# Nanobody variants against a Swt1-like HEPN domain

A glutamate stands out on the largely helical site that this nanobody (VHH) covers, placing a negative charge close to a patch of leucine and isoleucine side chains. The target is a Swt1-like HEPN domain-containing protein from Fictibacillus, and the sequence may represent just one domain of it.

Target sequence: MQEQIRHMKNAYAQLYEIENTLRLIITSTMETKYGANWYNIISIKLLKRRPHKEFINLNFHELITLFRISPELIKIFPINIIKSFPSIYPIRNKIAHCKYLNDDELLKLNNFHLRFINVLSSMQKVKIDRYSIETFGKH

Starting nanobody: QVQLVETGGGLVQPGGSLRLSCTASGFSRGFFFTTWYRQAPGKQRELVAVISLTGSPKNYTDSVRGRFTISRDNTKNMVYLQMNSLKPEDTAVYYCNVPLNDSWGQGTQVTVSS

Predicted complex (target, then binder):
């Protein structure tokens, strides 16, 4: 019982970080391009309808849909990472319904979470290298 | 964009230890994983260690595994890199950053030399 509780606390934290990092990425990227009304604009442009709920109320799979259909967002991650998000939907749903994960599910989420933060950290390195090359000669 | 400040670098003998600190302002730190990078002279910036928002999981590049420890104290908005058994090849400027932040700090110089 205490072991299961510790595992589920960790699993929730991993999911929390993934999901809210995605919300930050979406908000930051889309506000930069479309301004404060970005969610209405992209809903009409990409989903062909007005939004039926506020962006902060989108669930996990709806966030991933925005990544898949948006030219600005799909390029942020390697395509194989984007394609792998649906593999954790059952795990996310179990956590959201307060159900225990088995060992395979715990391992899968842990490996996915670690890959997620490593990819973002590596992409940040790549962006820095390109910026440093372009701006280095000015100073 | 988040303003990052790295401290704790210095000159140390091989086998010595240093503790680097990373602090941030202007943005919620409790929401993001944090990564240490380093850039040696004539080399590209490389990932050293990463720590998740809550402190687990952590990961390290192979060359520092077992020698470096990344940790965080979210009550102080601090991330640390404890560097033990330092080698000359660890000589670099060390930086920390958070996801999608384009604004780098000045970094902190670590020099390992006899």
């Amino acid at each position: 019982m205490q072991e299961q509780i510790r595992h589920m606390k960790n699993a929730y934290a991993q999911l929390y970080e993934i999901e809210n990092t995605l919300r930050l990425i979406i908000t930051s990227t889309m506000e930069t391009k479309y301004g404060a009304n970005w969610y209405n604009i992209i809903s009409i442009k990409l989903l062909k309808r007005r939004p039926h709920k506020e962006f902060i109320n989108l669930n996990f799979h709806e966030l991933i849909t925005l990544f898949r259909i948006s030219p600005e967002l799909i390029k942020i991650f390697p395509i194989n990472i984007i394609k792998s998000f649906p593999s954790i939907y059952p795990i996310r749903n179990k956590i959201a319904h307060c159900k225990y994960l088995n060992d395979d599910e715990l391992l899968k989420l842990n490996n996915f979470h670690l890959r997620f933060i490593n990819v973002l950290s590596s992409m940040q390195k790549v962006k820095i290298d390109r910026y440093s090359i372009e701006t280095f000669g000015k100073h | 964009q988040v303003q990052l400040v790295e401290t704790g670098g210095g000159l140390v003998q091989p086998g010595g230890s240093l503790r680097l600190s990373c602090t941030a302002s202007g943005f919620s730190r409790g929401f993001f994983f944090t990564t240490w990078y380093r850039q040696a002279p004539g080399k590209q910036r490389e990932l050293v260690a990463v720590i998740s928002l809550t402190g687990s999981p952590k990961n390290y590049t192979d060359s520092v595994r077992g020698r470096f420890t990344i940790s965080r104290d979210n009550t102080k908005n601090m991330v640390y890199l404890q560097m033990n058994s330092l080698k000359p090849e660890d000589t670099a400027v060390y930086y920390c950053n958070v996801p999608l932040n384009d604004s780098w700090g000045q970094g902190t110089q670590v020099t390992v030399s006899s």

Residues are numbered sequentially along each chain, without an antibody numbering scheme. All structures and binding outcomes here are computational estimates, and none has been measured.

The glutamate is target E17. In the starting model, the binder's CDR1 and CDR2 meet around it, CDR3 reaches target I25, Q124 and K127, and the framework lies against S121 and I128. Each variant is built on and compared with the working design, meaning the best design so far.

## F33D

Binder F33, in CDR1, hydrogen-bonds to target E17 through its backbone and rests against E17, I117 and L120. Predicted affinity following F33D turns out far lower.

The variant has no reliable modelled pose. Aspartate probably costs twice, removing a hydrophobic ring and bringing a negative charge near E17. The starting design remains the working design.

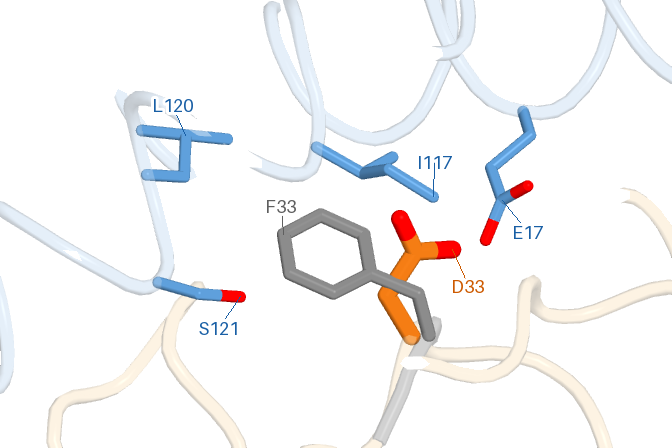
F33D overlaid on the earlier pose, with the old side chain gray, the new one orange, and target E17, I117 and L120 blue. In every panel, a dashed line is a polar contact in that particular model; a bond that most other predictions lack is treated as absent in the text.

## D102N

Binder D102, in CDR3, forms a salt bridge with target K127. The binder carrying D102N is predicted to outperform the working design.

The neutral N102 only grazes target Y131, and framework R45 loses its contact with target I128. These changes do not explain the gain, though they suggest that the salt bridge is dispensable. D102N joins the working design.

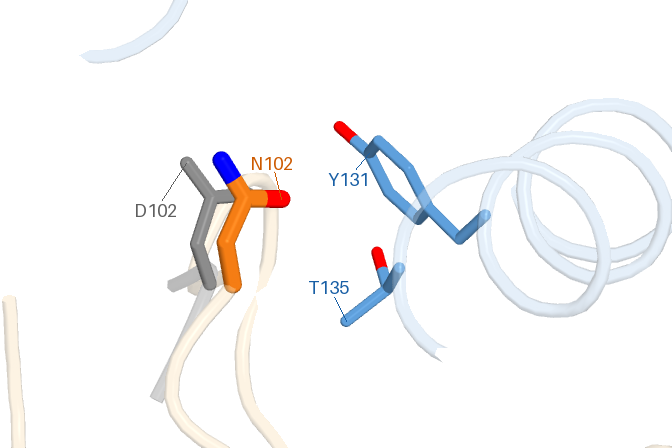
D102N near target Y131 and T135, with the old binder overlaid on the new pose.

## F33A, S52R and L53Y

Binder F33 lies against target I117 and L120, while in CDR2, S52 touches I117 and L53 touches E17. The backbones of F33 and L53 both hydrogen-bond to E17. Swapped into the working design, F33A, S52R and L53Y severely impair predicted binding.

No convincing complex emerges, and the mutations are dropped. Alanine may leave the hydrophobic patch uncovered, or the larger CDR2 side chains may crowd E17. The variant cannot separate these effects.

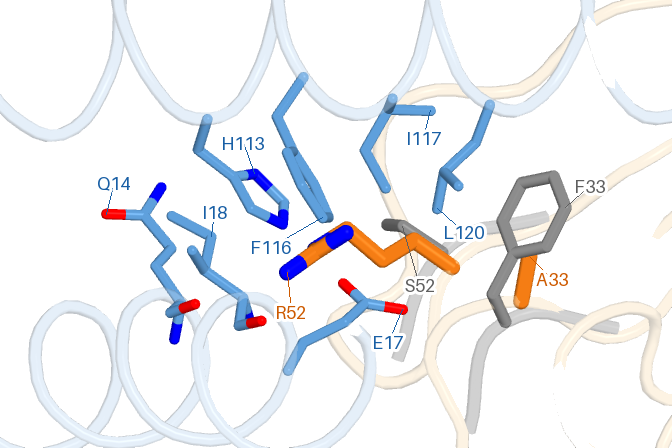
F33A and S52R overlaid on the earlier pose, near target E17, H113, I117 and L120.

## T35Y, S52N and P57S

Binder T35, in CDR1, skims target Q124. In CDR2, S52 touches I117 and P57 sits against L114 and I117. The takeaway for T35Y, S52N and P57S is that predicted binding holds roughly steady.

The pose shifts. Y35 hydrogen-bonds to the target's I117 backbone and lies against I117, L120 and S121. N52 hydrogen-bonds to E17, S57 to H113, and the unchanged S56 to N10. Meanwhile, binder F33 loses its backbone bond to E17, and F32 leaves target L24. Gains and losses appear to cancel, and the working design stays as it is.

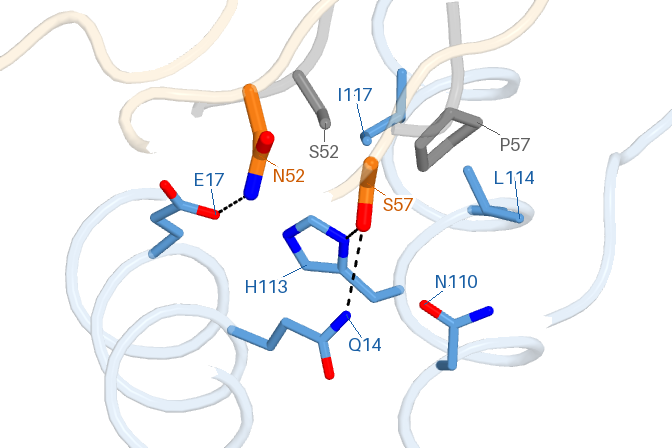
P57S and S52N with target E17, H113, L114 and I117.

## F33S, V50L and L100Y

Binder F33 covers target I117 and L120, V50 in CDR2 just reaches S121, and L100 in CDR3 rests on L24 and I25. If F33S, V50L and L100Y are made, the binder is expected to bind much worse.

The variant cannot be placed with confidence and is set aside. A small polar serine is a plausible poor match for the patch under F33, but either of the other mutations could contribute.

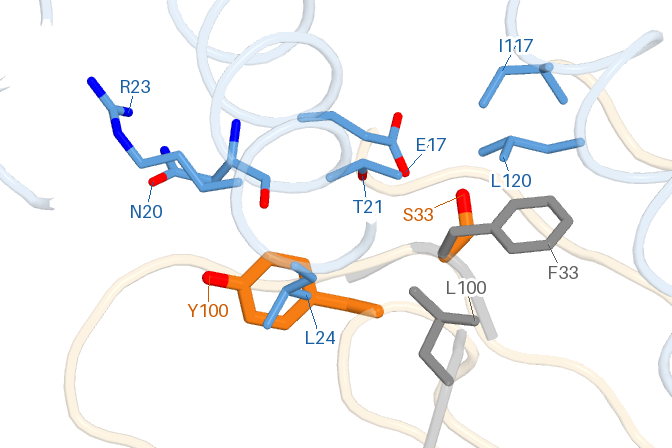
L100Y and F33S overlaid on the earlier pose, near target E17, L24, I117 and L120.

## F33Y

F33Y adds a hydroxyl to the binder ring that contacts target I117 and L120. Computed affinity following this mutation turns out lower.

Y33 keeps both contacts, reaches T21 and F116, and hydrogen-bonds to H113. Binder T54 and N59 gain hydrogen bonds to target E17 and N118, but position 33 loses its backbone bond to E17. The richer set of contacts does not account for the decline. One possibility is that burying a hydroxyl here costs more than its bond repays. F33 stays.

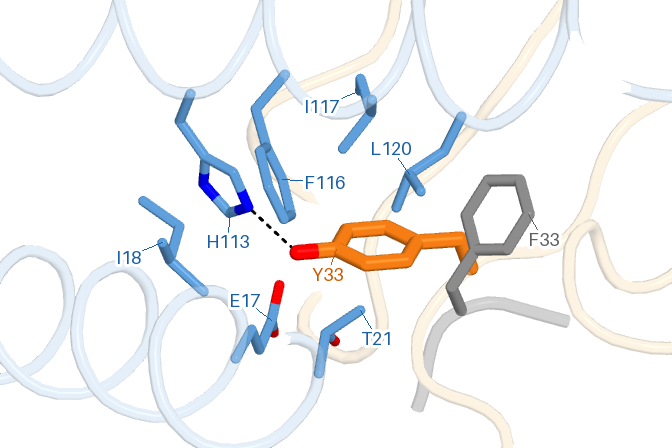
F33Y among target E17, T21, H113, F116, I117 and L120.

## G30R, T35L and T54S

In CDR1, binder G30 and T35 lightly touch target L24 and Q124 respectively, while T54 in CDR2 sits against A13. The binder carrying G30R, T35L and T54S is predicted to fall far short of the working design.

There is no dependable pose to inspect. Replacing glycine may restrict CDR1, and leucine removes a hydroxyl at position 35, but no single cause is established. None of the mutations is carried forward from this variant.

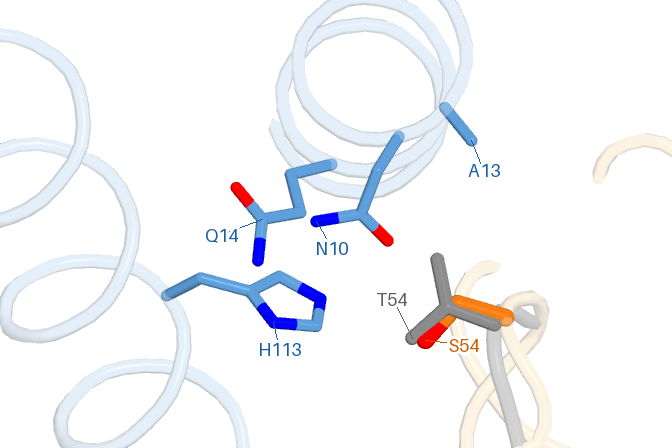
T54S overlaid on the earlier pose, near target N10, A13 and Q14.

## G30S, F33I and S56G

Binder G30 grazes target L24, F33 lies on I117 and L120, and S56 in CDR2 brushes H113. Introduced together, G30S, F33I and S56G sharply weaken modelled binding.

The complex is too uncertain to interpret, and the working design is retained. Isoleucine is hydrophobic, but its branched shape may substitute poorly for a flat ring. Removing one glycine and adding another could also disturb the loops.

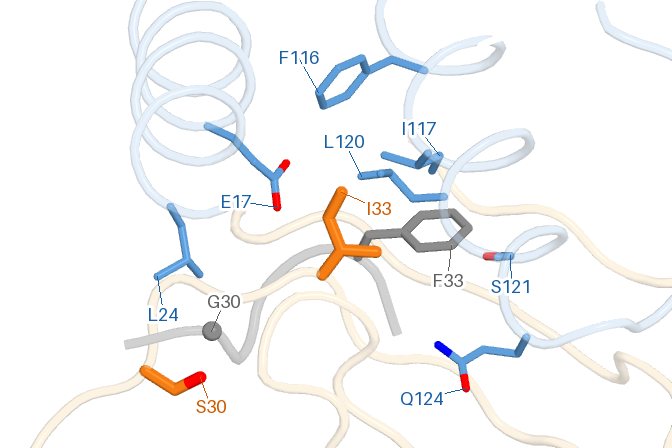
F33I and G30S with target E17, L24, I117 and L120.

## L100P

Binder L100 contacts target L24 and I25 from CDR3. With L100P, predicted binding stays about level.

P100 keeps L24 and exchanges I25 for S28, while the neighboring binder P99 picks up target T21. Proline seems to supply enough nonpolar surface for an even trade. The working design keeps leucine.

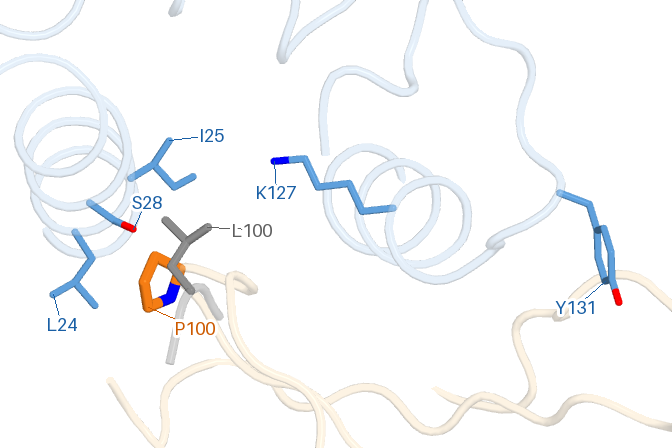
L100P beside target L24, I25 and S28.

## F32L, T54S and P57G

Binder F32, in CDR1, spreads across target Y16, N20 and L24. In CDR2, T54 touches A13, and P57 touches L114 and I117. If F32L, T54S and P57G are made, the binder is expected to bind better.

L32 now rests on T21, while S54 only grazes N10 and A13, and G57 grazes L114. Binder S56 gains a hydrogen bond to target N10, and framework Y37 meets S121. Smaller side chains and a more flexible CDR2 may let neighboring residues settle, although the credit belongs to the set. All three enter the working design.

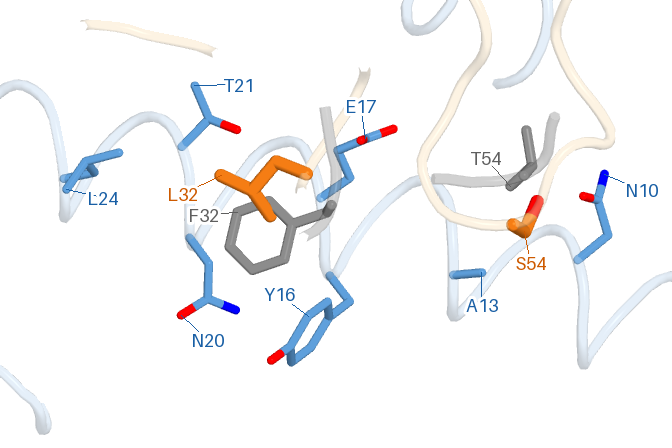
F32L and T54S with target N10, A13, Y16, N20, T21 and L24.

## S56L

Binder S56 now hydrogen-bonds to target N10. Predicted affinity following S56L turns out lower.

Leucine touches N10 but has no hydroxyl to bond with it, and the pose shifts. Binder L32 gains contact with target E17 and N20, and the S54 backbone bonds to E17. However, F33 loses its hold on E17 and Y37 leaves S121. In this setting, the new contacts apparently fail to repay the losses, so S56 is retained.

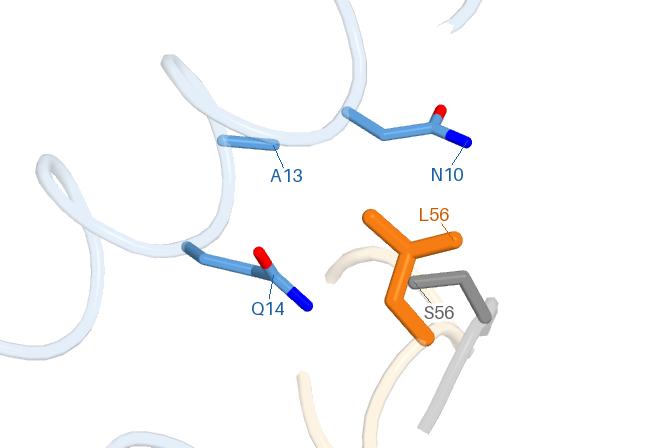
S56L beside target N10, A13 and Q14.

## T35H, N59S and L100Y

Binder T35 at this point hydrogen-bonds to target S121, N59 in CDR2 touches N118, and L100 lies on L24 and I25. The binder carrying T35H, N59S and L100Y is predicted to underperform the working design by a wide margin.

No trustworthy pose results, and the set is discarded. L100Y has now appeared in two heavily weakened variants, which casts suspicion on it without isolating it. Size alone is a weak explanation at position 35, where tyrosine was accommodated earlier.

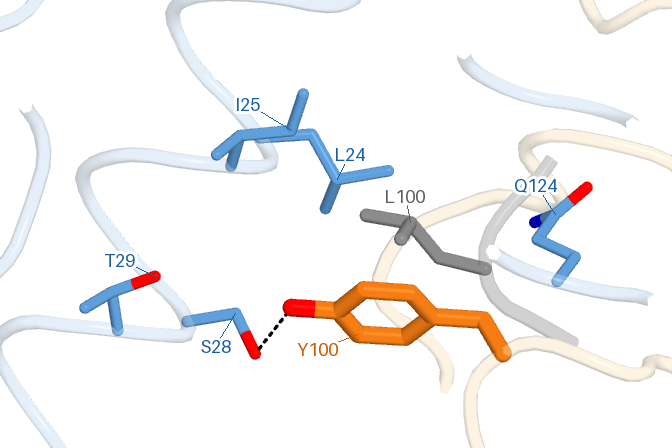
L100Y near target L24, I25 and S28.

## S54T, G57P and N102D

Binder S54 skims target N10 and A13, G57 skims L114, and N102 has no consistent partner. Swapped into the working design, S54T, G57P and N102D greatly impair predicted binding.

The modelled pose is unreliable, and the mutations are not kept. These reversions recreate the starting nanobody with F32L alone, so that leucine appears to need at least one of the other adopted changes. Residues with little direct contact may still matter through loop shape or charge.

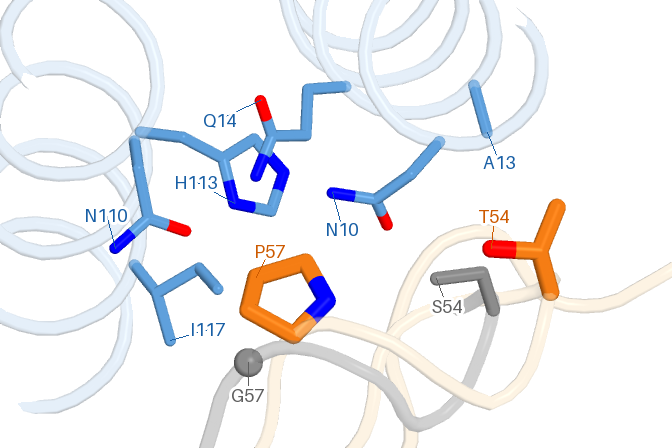
G57P and S54T with target N10, A13, H113 and I117.

## S56L, N59L and P99I

Binder S56 hydrogen-bonds to target N10, N59 touches N118, and P99 in CDR3 just reaches L24 and Q124. The takeaway for S56L, N59L and P99I is that predicted binding improves.

In a shifted pose, L56 lies against N10 and Q14, L59 against I117 and N118, and I99 against L24. Binder R29 also reaches target L24, and L32 gains Y16 and E17. F33 gives up its backbone bond to E17, and T35 leaves S121.

Because S56L alone lowers predicted affinity, the gain likely depends on N59L, P99I or both, perhaps through broader coverage of the target's hydrophobic residues. All three join the working design.

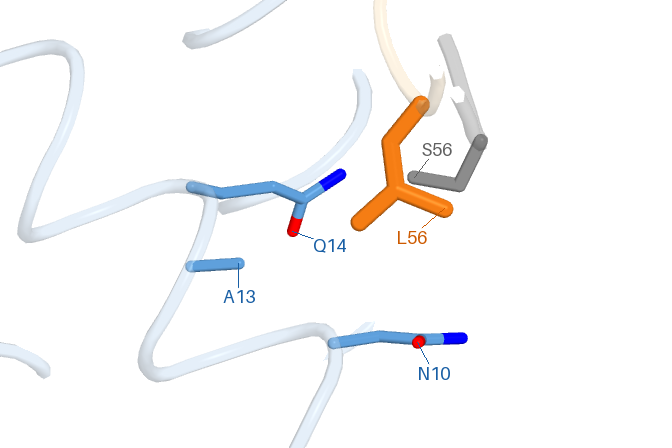
S56L with target N10, A13 and Q14.

## L32N, S52K and L56Y

Binder L32 contacts target Y16, E17, N20 and T21, S52 hydrogen-bonds to E17, and L56 rests on N10 and Q14. If L32N, S52K and L56Y are made, the binder is expected to bind far worse.

No credible pose is found, so the working design stands. Lysine could in principle pair with E17, but like arginine earlier, it may be too long for position 52. Neither is tested alone, and losing the leucines may matter as much.

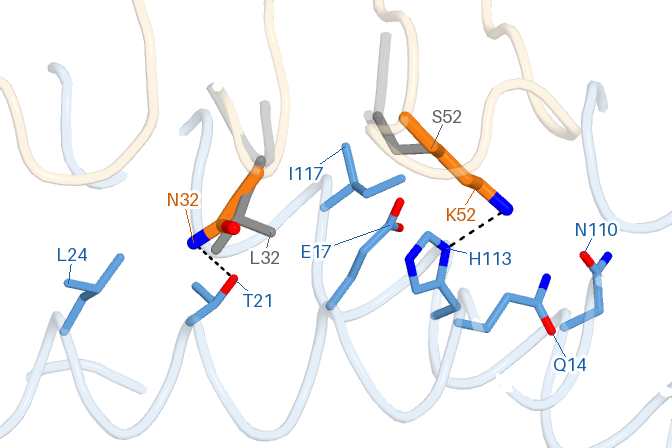
L32N and S52K near target E17, T21 and H113.

## The final design

The best design overall carries F32L, T54S, S56L, P57G, N59L, P99I and D102N. Its modelled interface is confident, and its predicted binding is far better than that of the starting nanobody.

Final sequence: QVQLVETGGGLVQPGGSLRLSCTASGFSRGFLFTTWYRQAPGKQRELVAVISLSGLGKLYTDSVRGRFTISRDNTKNMVYLQMNSLKPEDTAVYYCNVILNNSWGQGTQVTVSS

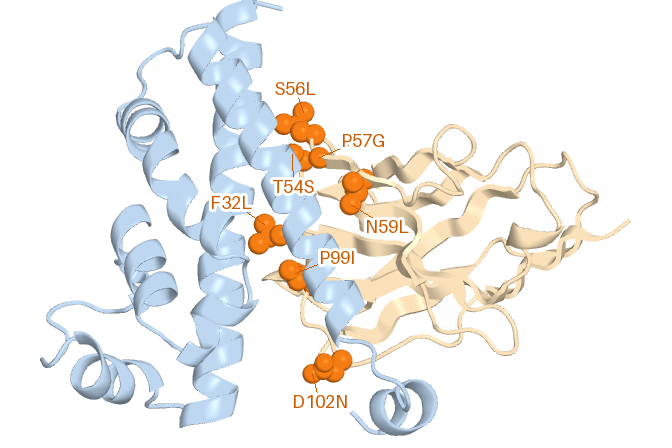
The whole final complex, with the target pale blue, the binder pale orange, and side chains that differ from the start as orange spheres.

## What this target wants from a binder

The predictions favor phenylalanine at binder position 33, covering target T21, F116, I117 and L120. Every variant that replaces it fares worse, although only aspartate and tyrosine are tested alone.

Around target E17, the models favor small, neutral hydrogen-bond donors, supplied by binder S52, S54 and the L53 backbone. Aliphatic side chains carry much of the remaining interface: binder L32 along target Y16 to T21, L59 at I117, and I99 and L100 at L24. L56 is favored only alongside L59 and I99. Glycine at 57 belongs to a favorable set, and neutral asparagine at 102 is preferred despite the lost salt bridge.

The predictions argue for avoiding a negative charge at position 33 and, more tentatively, long basic residues at 52 and tyrosine at 100. Extra contacts do not ensure better predicted binding, so each mutation is best judged together with its neighbors.